# Reshaping a nanobody against a Priestia BC1872 family protein

The target was a BC1872 family protein from Priestia, possibly just one domain of it, and the binder was a 113-residue nanobody.

Target sequence: MENKEIDRLIIDKVLELPYHETEWFGYWVVLKEGQLSTLFSPSSNIQDAWIVLEKFKEKDFLYTVQNQVGGNYEVSLTDWGGMCSTFRGVNESLPLAICQASLKAKGIEIN

Starting nanobody: DVQLVESGGGLVQPGGSLRLSCAASESIFSLSNAAWYRQGPGEQRELVAVITSGGRTGYADSVKGRFTISRDNAKNMVYLLMSNLRPEDTAVYYCNRGFFTPWGQGTQVTVSS

The target site combined aromatic residues (W24, F25, W28, F40), aliphatic ones (V29, L31, L36, L39, I51) and polar ones (S41, N45, Q47, D48), spread over loops, strands and helices. Numbering runs sequentially along each chain, without an antibody scheme.

All structures and outcomes here were computed, and none was confirmed by experiment. The model could not place the starting nanobody reliably on the target. Each trial modified the best design so far, and mutations were kept only if the prediction improved.

## 1. N33R+N96M

These mutations lengthened two asparagines, in CDR1 and CDR3, neither with an assignable contact. Against the target, they made for a worse predicted binder. The placement stayed uncertain, so contacts offered no explanation.

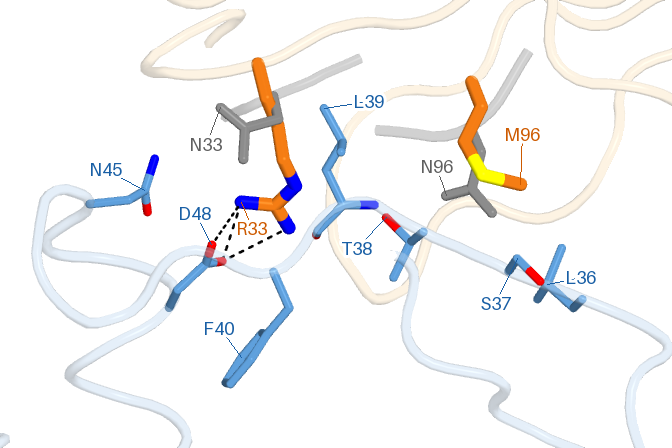
N33R+N96M with target T38, L39, N45 and D48; old side chains are gray, new ones orange and target residues blue. Throughout, dashed lines are the polar contacts of just the one model drawn; the discussion ignores those that don't recur across predictions.

## 2. N33I+A35T

Both mutations put β-branched side chains into CDR1, at positions without known partners. The model's verdict was unfavorable. Neither the isoleucine nor the threonine could be placed with confidence.

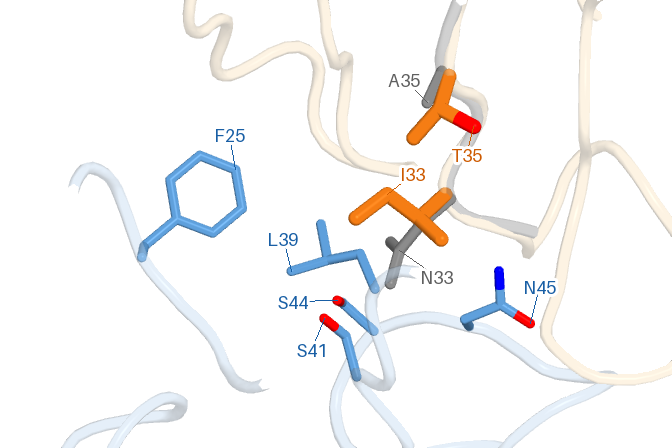
N33I+A35T with target F25, L39 and S41, the old binder laid onto the new pose.

## 3. S32N+G98I

A CDR1 serine became an amide and a CDR3 glycine became isoleucine; their original contacts were unknown. Per the model, binding moved downward. Losing glycine can restrict a loop, but no dependable complex emerged to support that reading.

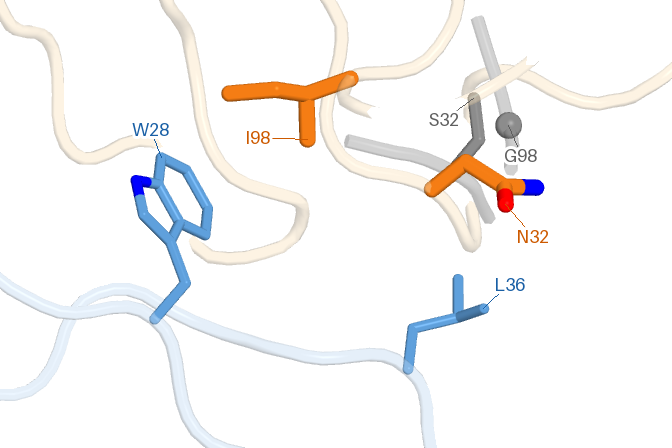
S32N+G98I with target W28 and L36, the old binder laid onto the new pose.

## 4. G58I

This added a branched hydrocarbon to a CDR2 glycine with no established partner. It made for a poorer predicted binder, and the docking remained unresolved.

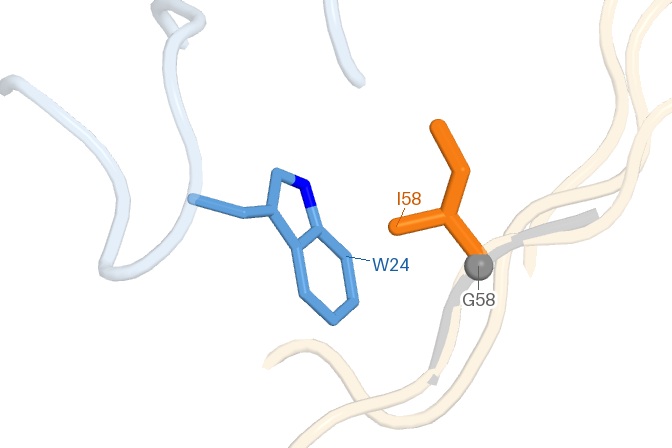
G58I with target W24, the old binder laid onto the new pose.

## 5. V50W

V50 in CDR2, whose contacts were undefined, became a bulky tryptophan. The computed verdict was detrimental. Offering a large ring to an aromatic-rich site was not enough to settle the binder.

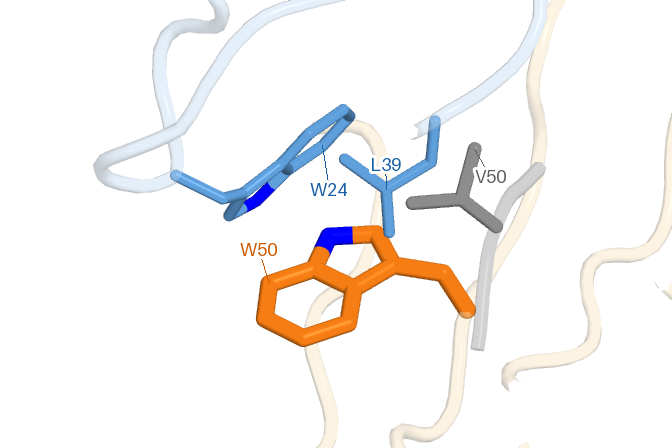
V50W with target W24 and L39.

## 6. S32G+N33F

Two adjacent polar CDR1 residues, neither reliably located on the target, became glycine and phenylalanine. Predicted binding fell, with no trustworthy interface to show why.

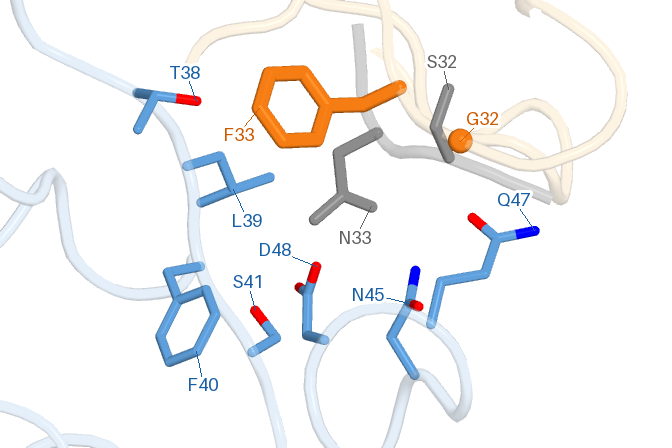
S32G+N33F with target L39, S41, N45 and D48.

## 7. L31V+R56Y

This pair shortened a CDR1 leucine and exchanged a CDR2 positive charge for an aromatic ring, both without known contacts. The result was a worse binder in the model, still lacking a defined orientation.

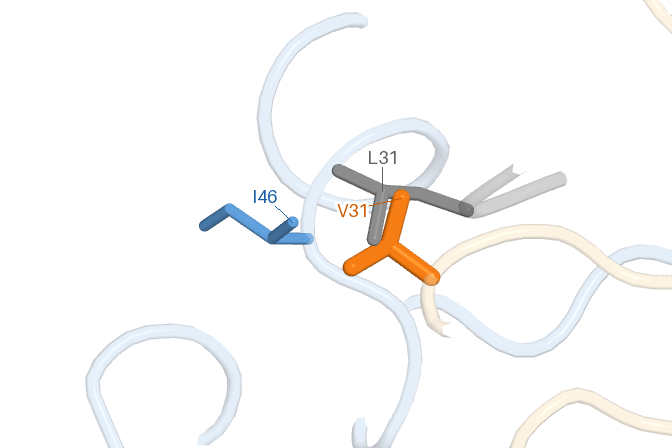
L31V with target I46.

## 8. G58T

The CDR2 glycine, with no assigned partner, took a small polar side chain. The model judged this detrimental and gave no firm placement. Since isoleucine had also lost, the backbone here may have preferred glycine to β-branching.

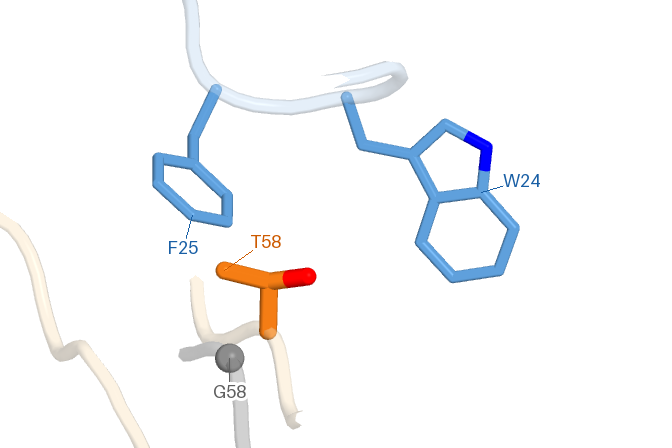
G58T with target W24 and F25.

## 9. L31V+N96R

The shorter CDR1 side chain was now paired with a positive charge in CDR3, again with no starting contacts to go on. Modelled binding declined. The complex stayed ambiguous, and neither mutation could be blamed individually.

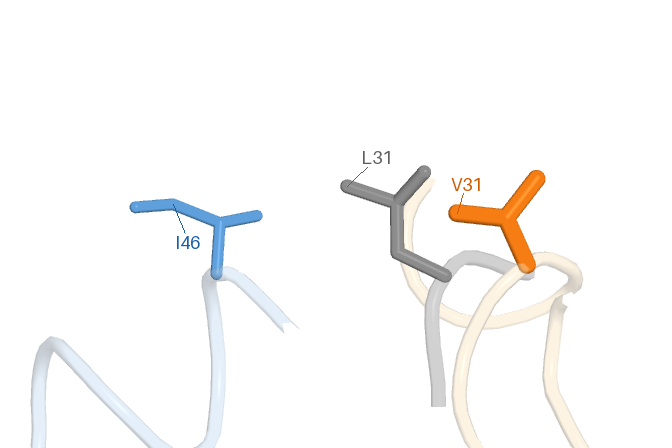
L31V with target I46.

## 10. L31Q+G98T

Polar side chains replaced the CDR1 leucine and CDR3 glycine, whose partners were undetermined. They made for a weaker predicted binder. No interpretable contacts appeared.

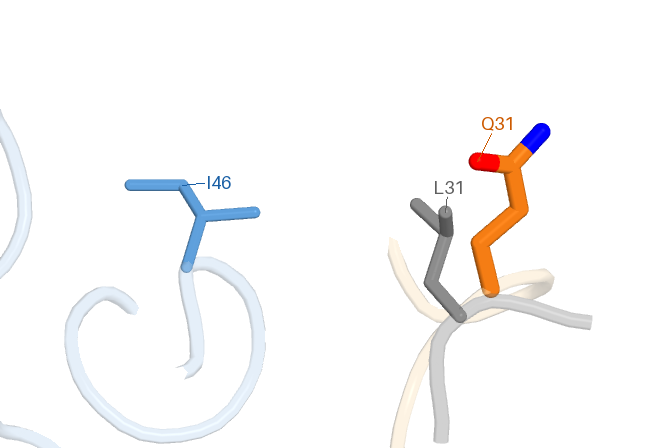
L31Q with target I46.

## 11. L31Y

The same leucine, without a known neighbor on the target, became tyrosine. The predicted effect was harmful, and the docking uncertain. This isolated mutation suggested that leucine suited the position better than a large, polar-tipped ring.

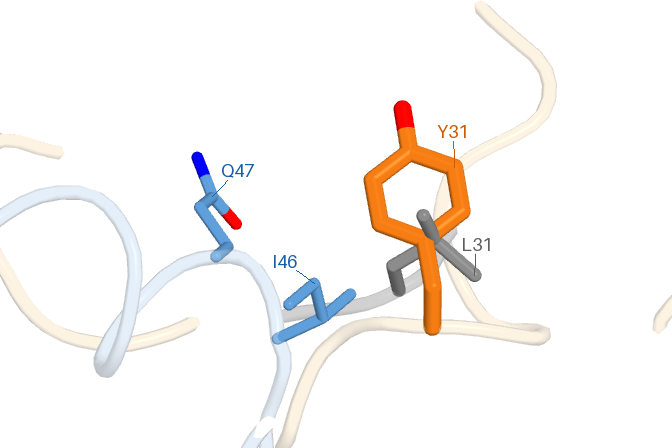
L31Y with target I46 and Q47.

## 12. S53R+R56E

These mutations added a positive charge and reversed another in CDR2, where no contacts had been established. Per the model, binding dropped. Without a credible arrangement, I could not tie that to any charge pairing.

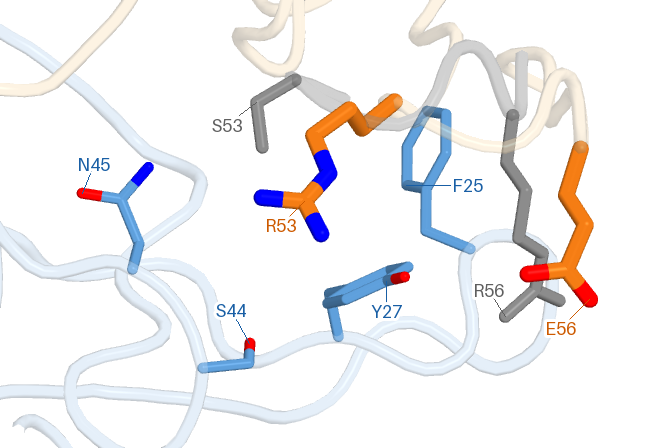
S53R+R56E with target F25, Y27, S44 and N45.

## 13. S53L+N96P

Two hydrogen-bonding side chains with unknown partners, in CDR2 and CDR3, became nonpolar. The pair made for a worse computed binder. Proline may have strained the base of CDR3, though the unresolved complex left that speculative.

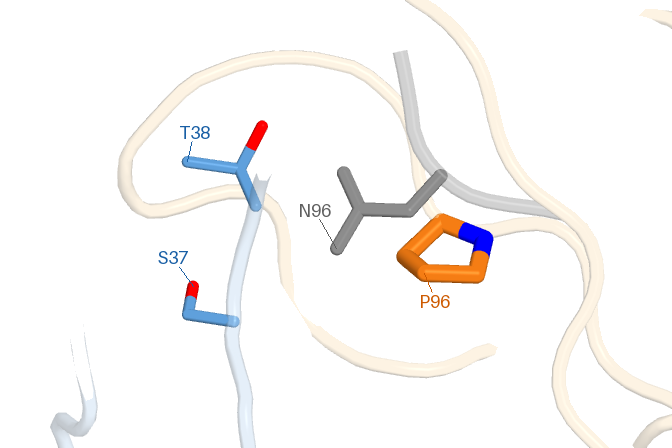
N96P with target S37 and T38.

## 14. N33A+G98D

This trimmed the CDR1 asparagine and put an acid in CDR3, at positions with no defined contacts. The model's verdict was negative, with no convincing placement. The starting nanobody remained the best design so far.

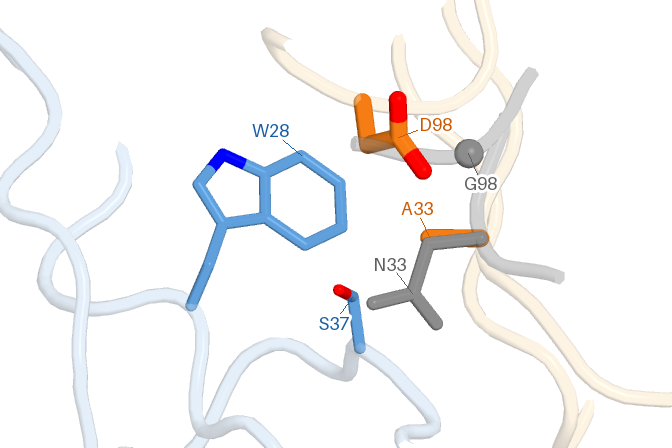
N33A+G98D with target W28 and S37, the old binder laid onto the new pose.

## 15. F99L

F99 in CDR3, with no assignable contacts, became the smaller but still hydrophobic leucine. Per the model, binding moved sharply upward, and this became the best design so far.

The nanobody now adopted a confident pose, with L99 packed against target V29, T38 and F40. Leucine is smaller and more adaptable than a flat phenyl ring, and it probably fitted this largely nonpolar patch more comfortably. The credit belonged to this single mutation, although the uncertain starting complex meant I could not demonstrate a phenylalanine clash.

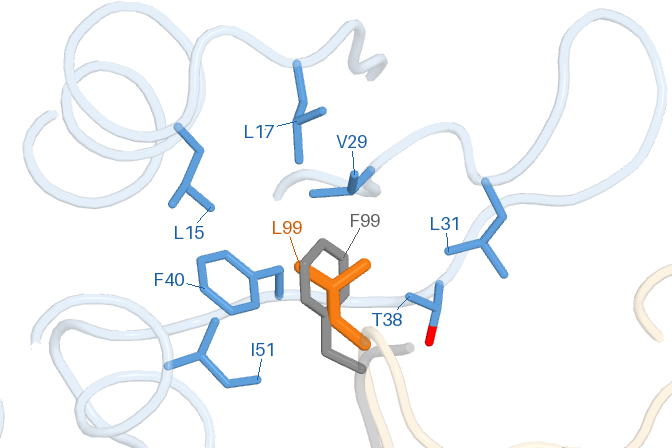
F99L with target V29, L31, T38, F40 and I51.

## 16. S53N+N96K

In the F99L design, S53 of CDR2 hydrogen-bonded to target N45, while N96 of CDR3 only grazed target T38. Against the target, S53N+N96K made for a better predicted binder, and both mutations were carried forward.

N53 retained the hydrogen bond to N45, and K96 packed against target L31. Elsewhere, binder V50 gained contact with target L39, while binder L99 lost its packing against T38. Lysine's hydrocarbon stem plausibly supplied the extra reach, but the two mutations were not separated. Length alone was no general rule: methionine and arginine at position 96 had both been in losing pairs, albeit before F99L.

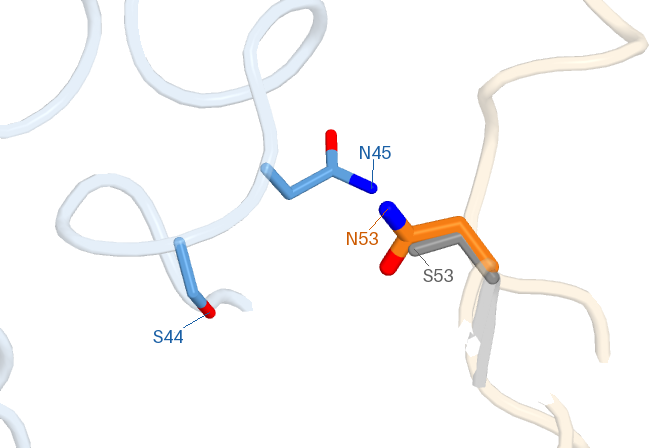
S53N with target S44 and N45.

## 17. V50P+N53G

In CDR2, V50 lay against target W24, F25, W28 and L39, and N53 hydrogen-bonded to target N45. The model's verdict on V50P+N53G was beneficial, making it the best design so far.

P50 kept the three aromatic neighbors but lost L39, and G53 merely brushed N45. Binder L31 also lost its packing on target I46. The contacts therefore did not explain the gain. Proline's compact ring often sits well against aromatic faces, consistent with a preference for a small residue here after V50W, and glycine may have relaxed the loop. Neither could be credited alone.

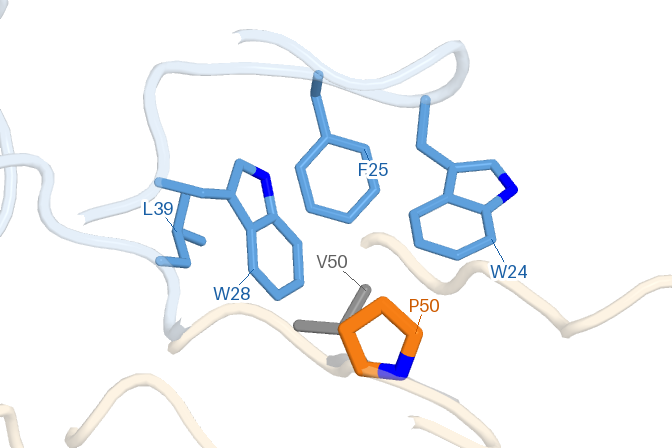
V50P with target W24, F25, W28 and L39.

## 18. S32R+L99R

S32 in CDR1 lightly touched target N45 and Q47, while L99 in CDR3 packed against target V29 and F40. Both became arginine. Per the model, binding fell steeply, and the pair was discarded.

The nanobody no longer had a reliable placement. Most likely, a long, charged side chain was poorly tolerated on the nonpolar patch that leucine had occupied. That would agree with the sensitivity of position 99 to F99L, though R32 could also have contributed.

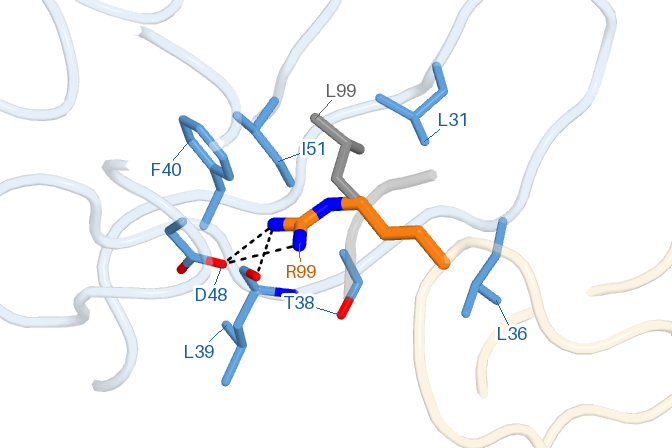
L99R with target L31, T38, F40 and I51.

## What this target wants from a binder

The overall best came from trial 17 and carried V50P+S53G+N96K+F99L relative to the start. Its predicted binding was far better, with a confidently modelled interface.

Final nanobody: DVQLVESGGGLVQPGGSLRLSCAASESIFSLSNAAWYRQGPGEQRELVAPITGGGRTGYADSVKGRFTISRDNAKNMVYLLMSNLRPEDTAVYYCKRGLFTPWGQGTQVTVSS

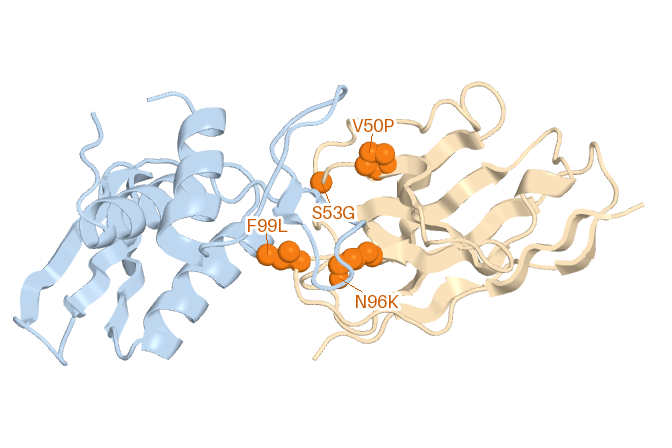
The final complex, with the target pale blue, the binder pale orange and side chains that differ from the start as orange spheres.

The predictions most clearly favored a medium-sized aliphatic residue at binder position 99, with leucine against target V29 and F40. Nearby in CDR3, K96 offered a long stem to target L31 and T38, F100 packed on I51 and K55, and R97 made a backbone hydrogen bond with Q47.

At the target's aromatic cluster, the predictions favored compact P50 against W24, F25 and W28, together with glycine at binder position 53, whose hydrogen bond was dispensable in that combination. Binder L47 also covered W24 and W28, while T52 and R56 lay against F25.

CDR1 supplied polar complementarity in the model. Binder N33 hydrogen-bonded to target S41 and D48 and packed on L39, binder L31 made a backbone hydrogen bond with N45, and F29 rested on Q47. The framework contributed too: binder Y37, R45 and W103 packed on target L36, with hydrogen bonds from Y37 to the S37 backbone and from W103 to E33. Binder D61 sat near the like-charged target E23, a possible liability that went untested.

The predictions argued against phenylalanine at binder position 99 and against arginines at 32 and 99 together. More tentatively, because they were tried only in a poorly placed binder, they disfavored tryptophan at 50, tyrosine at 31 and β-branched residues at 58.